Side-chain changes in a minibinder against a BolA family protein

The target was a bacterial BolA family transcriptional regulator.

Target sequence: MNEFGSHQTIEEQIKQAIERSVPDSTAEVGGDGRHFEIQVVSPVFAGKRTLEKQRIVYAALNDLMAGSNAPVHAIARLETLTPVS

Starting binder sequence: QQLPASLIPPGVLKVDIDEKNNILFEFQPPEGTTEKILRDPAIFKKLFNKNMKLVKKVYKKLGLKVSDYEFSMHIAKDDDGEVNLVIRAVLIQ

Computed backbone of the complex, before any changes:
């Protein structure tokens, strides 16, 4: 008996939101379902300062974090990397 | 948009205001602080409270009310493996 559509974890929702918005990116998302640990690899981060890179990721997550019932309440760690070679 | 250095108290590396008027504050963790140490919730909370004292100084200079914002802190890590702390201030609706 199946009465639902697709089941996406919050971690998968974060991954897809980042990968849709951040150019040529790969996101890895972990955590305990409440405090998320996020690593994003993208060439867009090259030559940018720490807070510029943080803003790029937060912009991608805005809809998931907005409002009192937002599924993403807390980010514990945000790592922003450029691709190797 | 970054704030000029003259508005940034010692202990805050950068302050940046985004397009939605959220405010990001970058802090260097205390000397000798590793990522493993930062995972201790008691240490993390103490550092959050310490860094919030600096946020309040910036808010006073900007004429902003701390009670209008919700604050959270996270670990930021870049290519070089250096660990910094970021506080994000979001306007309460």

All structures and binding effects here were computed, not measured, and experiments might show otherwise.

The first step changed the binder's leucine 24 to lysine, which was predicted to hinder binding severely. Leu24, on the second strand, had rested against the target's Leu51 and Arg55, whereas the variant had no reliable bound position. Lysine probably suited neither neighbour, bringing a charge beside a hydrocarbon side chain and close to another positive group. The starting sequence remained the working design.

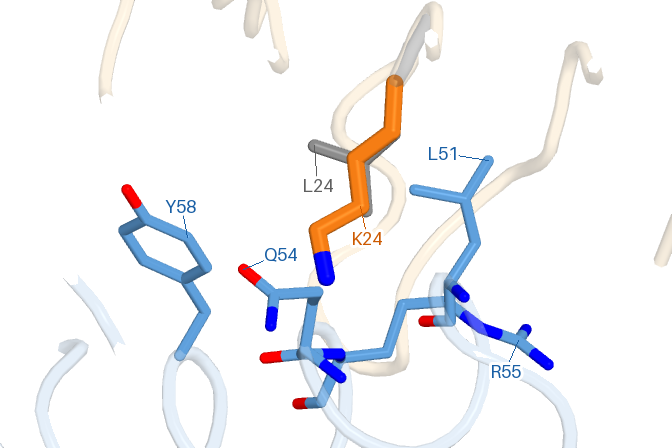
Leucine 24 (gray) to lysine (orange), overlaid on the earlier pose, with target Leu51, Gln54, Arg55 and Tyr58 (blue). Throughout, dashed lines are the polar contacts of just the one model drawn; only those that persist from model to model count as bonds in the text.

Changing aspartate 78 to lysine led to a large loss of predicted affinity. From the third strand, Asp78 had formed hydrogen bonds to the target's Thr50 and Thr80 and a salt bridge with its Lys53. Reversing the charge presumably turned that attraction into repulsion and removed the hydrogen-bond acceptors. No convincing complex emerged, and aspartate was kept.

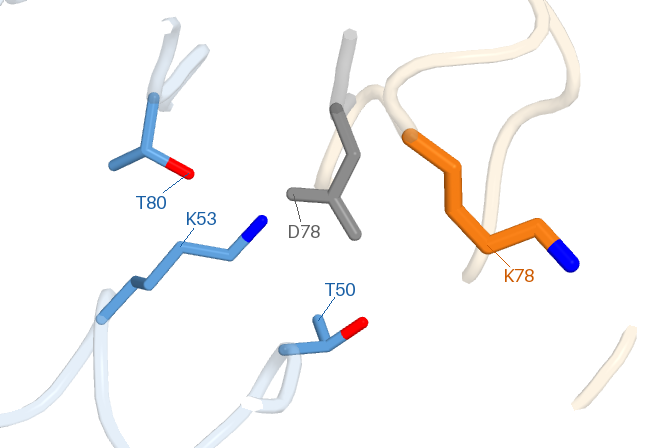
Aspartate 78 to lysine, overlaid on the earlier pose, with target Thr50, Lys53 and Thr80.

With leucine 24 changed to valine, computed affinity came out far behind that of the working design. Valine is hydrophobic too, but it is shorter and branches next to the backbone, so it may have failed to reach the target's Leu51 and Arg55. The binder could not be placed with confidence, and the change was dropped.

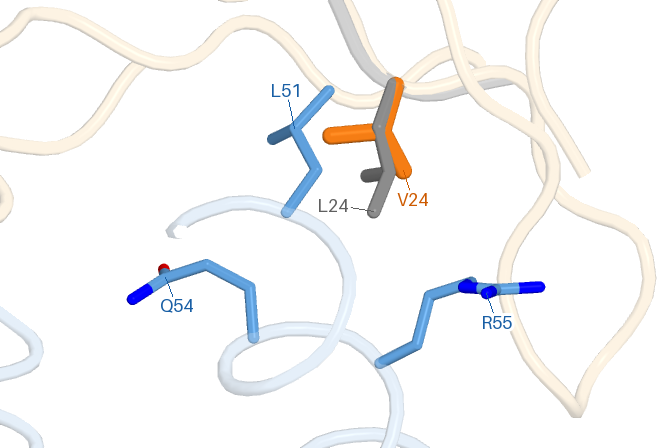
Leucine 24 to valine, overlaid on the earlier pose, with target Leu51, Gln54 and Arg55.

When glutamate 26 was changed to phenylalanine, the modelled interface bound far worse. Glu26, also on the second strand, had lain against the target's Thr50 and Leu51. A rigid ring may not have fitted where the flexible side chain did, although the variant's placement was too uncertain to show this. Glutamate stayed.

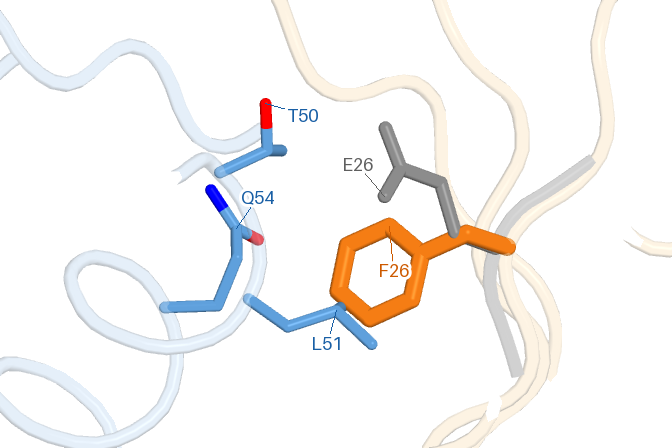
Glutamate 26 to phenylalanine, overlaid on the earlier pose, with target Thr50, Leu51 and Gln54.

The sequence with leucine 24 changed to isoleucine was predicted to bind much more loosely. It gave no dependable complex and was set aside. The two residues have the same size and differ in where they branch, which suggested that the surface formed by the target's Leu51 and Arg55 was sensitive to shape as well as hydrophobicity.

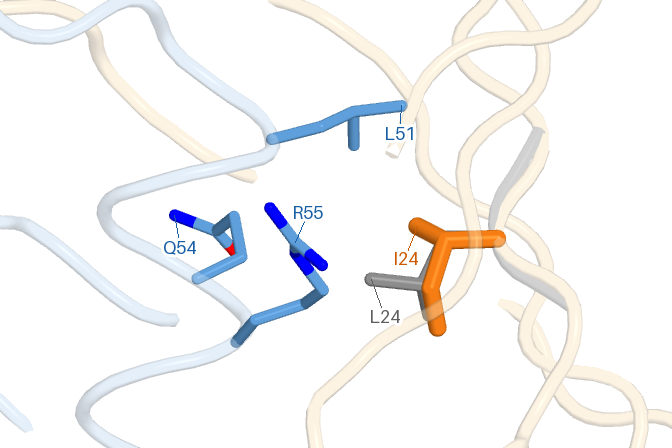
Leucine 24 to isoleucine, overlaid on the earlier pose, with target Leu51, Gln54 and Arg55.

Compared with the working design, the binder with valine 86 changed to serine showed a large loss of predicted affinity. Val86, on the fourth strand, had been among the side chains gathered around the target's Leu51. A small polar serine probably left that leucine poorly covered. No clear binding arrangement remained, and valine was retained.

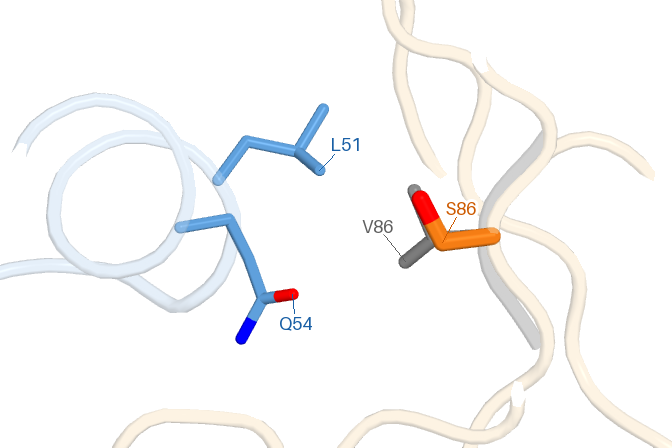
Valine 86 to serine, overlaid on the earlier pose, with target Leu51 and Gln54.

Changing isoleucine 75 to tryptophan hindered predicted binding. This third-strand position kept its backbone hydrogen bonds to the target's Ala76 and Leu78, but its side chain no longer lay against the target's Arg77. That lost packing may explain the decline, which a new contact between binder Lys14 and target Leu51 did not offset. The change was not kept.

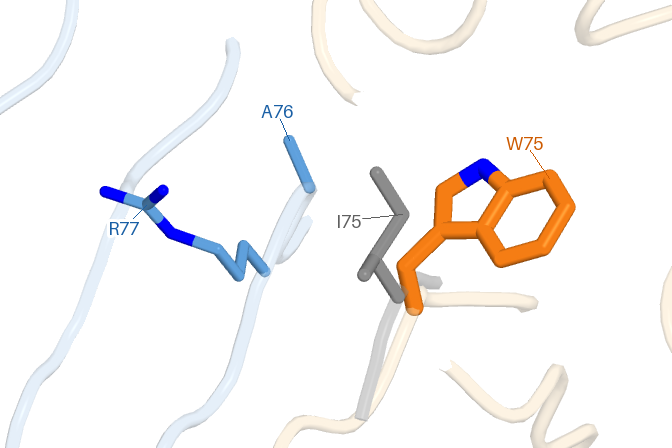
Isoleucine 75 to tryptophan, with target Ala76 and Arg77.

The change of histidine 74 to glutamine brought a steep loss of computed affinity. His74, on the third strand, had hydrogen-bonded to the target's Gln54 and Tyr58 while pressing against its Tyr58 and Ala76. Glutamine can also form hydrogen bonds, but probably could not reproduce the geometry and flat surface of the ring. The variant had no well-defined place on the target, so histidine stayed.

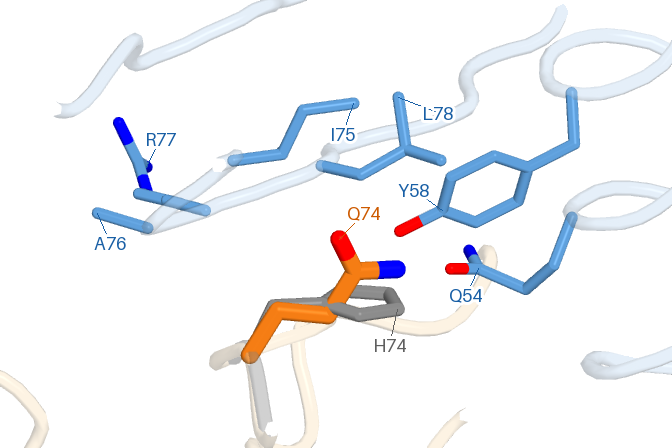
Histidine 74 to glutamine, overlaid on the earlier pose, with target residues including Gln54, Tyr58 and Ala76.

With aspartate 16 changed to histidine, predicted affinity fell far behind that of the working design. Asp16, on the first strand, had touched the target's Leu51 and Arg55 and formed a salt bridge with the latter. A bulkier, mostly neutral histidine would be expected to forfeit that pairing. No reliable complex was obtained, and aspartate was retained.

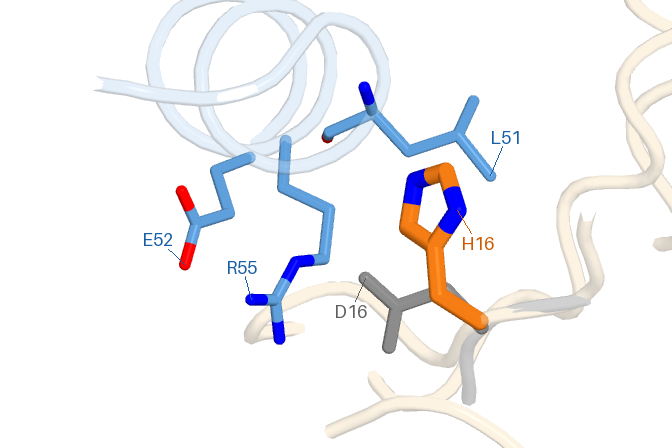
Aspartate 16 to histidine, overlaid on the earlier pose, with target Leu51, Glu52 and Arg55.

When glutamine 2 was changed to serine, the modelled interface bound far better. Gln2, in the loop at the binder's amino terminus, had only grazed the target's Arg49, and Ser2 made no lasting contact at all. Elsewhere, binder Lys14 settled against target Leu51, but it had also done so in the unfavorable Trp75 variant, so the contacts did not explain a gain this large. The Ser2 variant became the working design.

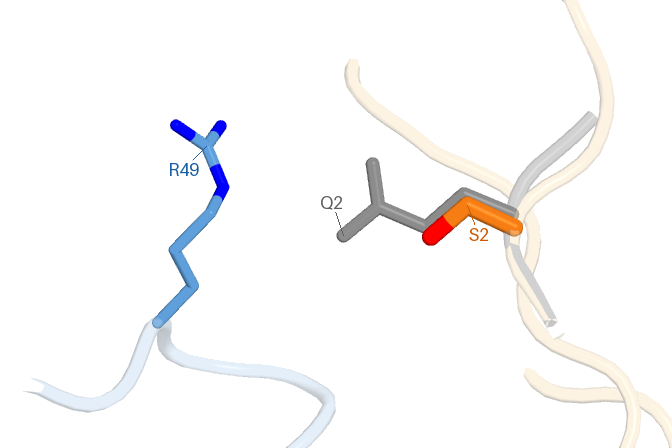
Glutamine 2 to serine, with target Arg49.

The sequence with aspartate 79 changed to asparagine was predicted to bind much more loosely. Asp79, in the loop after the third strand, had lain against the target's Leu81 and Thr82 and hydrogen-bonded to both the backbone and side chain of that threonine. Asparagine has nearly the same shape, but loses the charge and exchanges an acceptor oxygen for a donor group, which may have disrupted those bonds. Its binding position was uncertain, and it was not adopted.

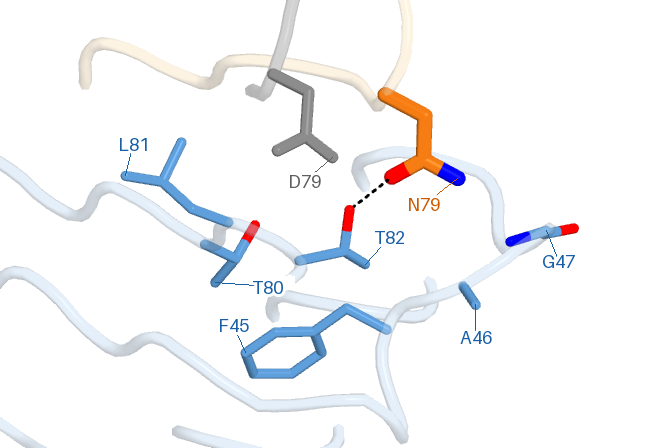
Aspartate 79 to asparagine, with target residues including Thr80, Leu81 and Thr82.

Relative to the working design, the binder with alanine 76 changed to proline showed a large loss of computed affinity. The alanine had only brushed the target's Thr50, Gln54 and Leu78, but it sat between binder residues 75 and 77, whose backbones paired with the target. Proline restricts the backbone and lacks an amide hydrogen, so it probably distorted this strand. No convincing complex formed, and alanine was kept.

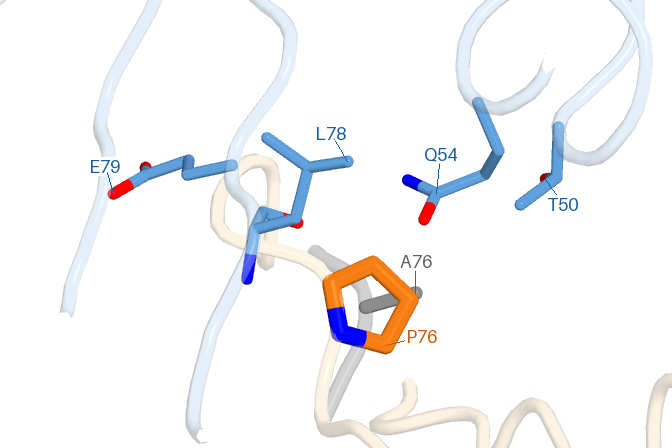
Alanine 76 to proline, overlaid on the earlier pose, with target Thr50, Gln54, Leu78 and Glu79.

Changing asparagine 84 to phenylalanine helped predicted binding. Asn84, on the fourth strand, had scarcely reached the target's Thr50, whereas the larger ring rested against it. Binder Ala76 also closed onto target Gln54, while binder Asp78 lost its hydrogen bond to target Thr80. The added packing plausibly outweighed that loss, and Phe84 joined Ser2 in the working design.

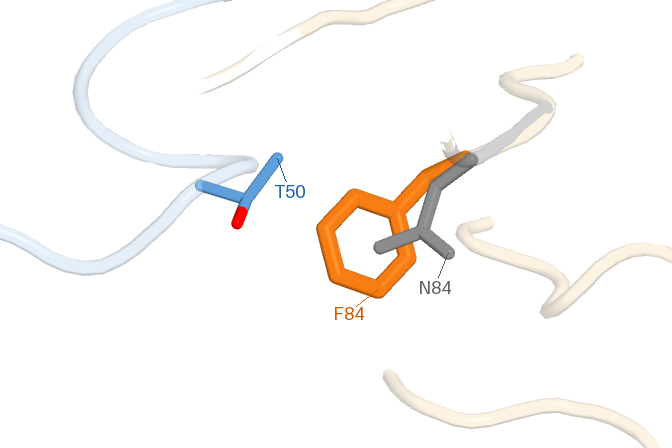
Asparagine 84 to phenylalanine, with target Thr50.

The change of isoleucine 75 to glutamate produced a large loss of predicted affinity. An acid might have seemed a natural partner for the target's Arg77, against which isoleucine had packed, yet the variant could not be positioned reliably. Glutamate favors strands less than isoleucine does, and the arginine already had a partner in binder Glu35, but the contacts did not settle the cause. Isoleucine stayed.

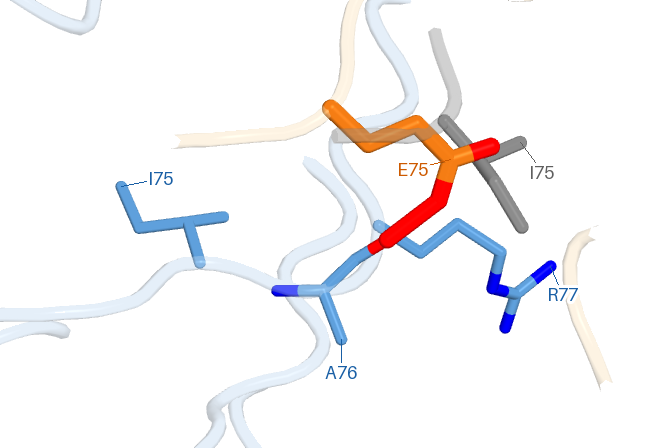
Isoleucine 75 to glutamate in the binder, with the target's own Ile75, Ala76 and Arg77.

With lysine 14 changed to aspartate, computed affinity came out ahead of that of the working design. Lys14, on the first strand, had lain against the target's Arg49 and Leu51, bringing like charges together. Asp14 kept the leucine contact and formed no salt bridge with the arginine, so relief of repulsion was a likely explanation. Packing also shifted: binder Asp18 met target Arg55 and binder Leu24 met target Gln54, while binder Ala76 and Phe84 drew away from target Gln54 and Thr50, respectively. Asp14 was carried forward.

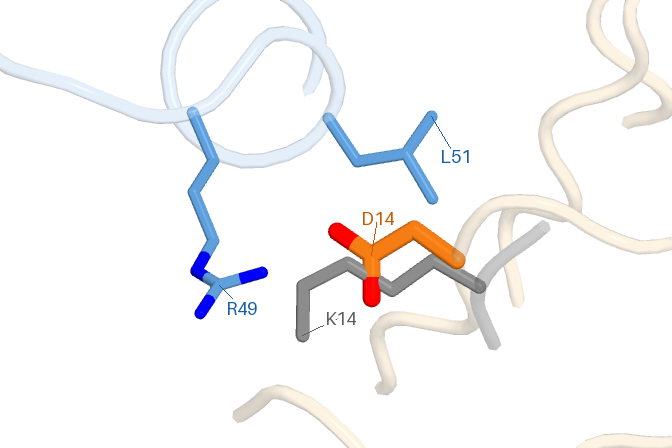
Lysine 14 to aspartate, with target Arg49 and Leu51.

When leucine 24 was changed to phenylalanine, the modelled interface bound about as well as before. The ring kept contact with the target's Leu51 and Arg55 and exchanged its Gln54 for its Tyr58, while binder Ala76 returned to Gln54. Like leucine, and unlike valine or isoleucine, phenylalanine is unbranched at its first side-chain carbon, which may be why this hydrophobic residue was tolerated. The working design kept leucine.

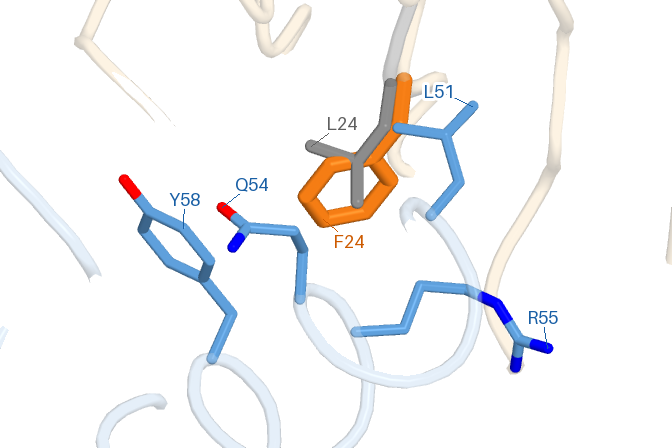
Leucine 24 to phenylalanine, with target Leu51, Gln54, Arg55 and Tyr58.

The sequence with isoleucine 75 changed to lysine was predicted to bind with roughly unchanged tightness. Lys75 preserved the backbone bonds to the target's Ala76 and Leu78 and still lay against its Arg77, although the salt bridge between binder Arg39 and target Glu37 disappeared. Lysine's long hydrocarbon stem probably stood in for isoleucine, suggesting that packing mattered more here than complementary charge. The change was not carried forward.

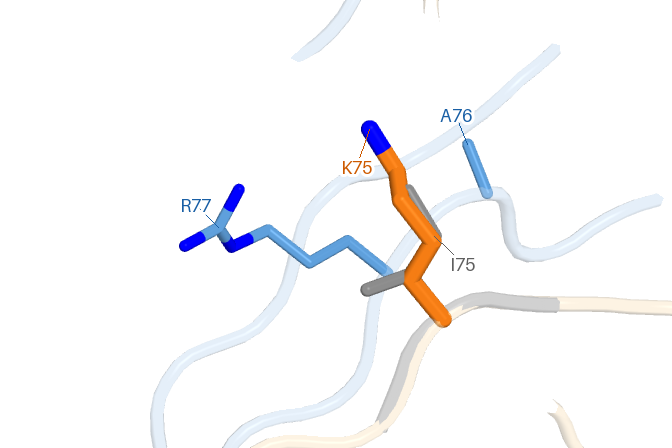
Isoleucine 75 to lysine, with target Ala76 and Arg77.

The best design overall combined glutamine 2 to serine, asparagine 84 to phenylalanine and lysine 14 to aspartate. Its predicted binding was far better than that of the starting sequence, and its interface was modelled with confidence.

Final binder sequence: QSLPASLIPPGVLDVDIDEKNNILFEFQPPEGTTEKILRDPAIFKKLFNKNMKLVKKVYKKLGLKVSDYEFSMHIAKDDDGEVFLVIRAVLIQ

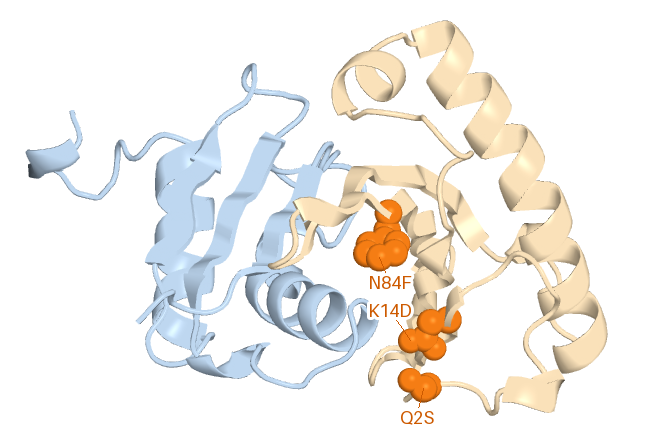
The whole final complex, with the target pale blue, the binder pale orange and the side chains that differ from the start as orange spheres.

Taken together, the predictions favored a binder that covered the target's helical face around Leu51, Arg55 and Tyr58. On the binder, this called for valine at position 86, histidine at 74 for both packing and hydrogen bonding, and a hydrophobic residue without branching next to the backbone at 24, either leucine or phenylalanine. Glutamate was preferred to phenylalanine at 26. The target's nearby positive charges favored aspartates: at 16 to pair with Arg55, at 78 to pair with Lys53, and at 14 in place of a lysine beside Arg49.

The predictions also favored a regular third strand, with binder positions 75 and 77 bonded to the target's backbone, isoleucine or lysine at 75 lying against target Arg77, and Asp79 just beyond the strand holding target Thr82. Ser2 and Phe84 were each favored when introduced, although neither held a steady contact in the final complex. The changes to avoid were proline within the pairing strand, tryptophan or glutamate at 75, lysine at 24 or serine at 86 beside the target's Leu51, and loss of the acids at 16, 78 and 79. Even close substitutes, such as isoleucine for Leu24 or asparagine for Asp79, carried a large predicted cost.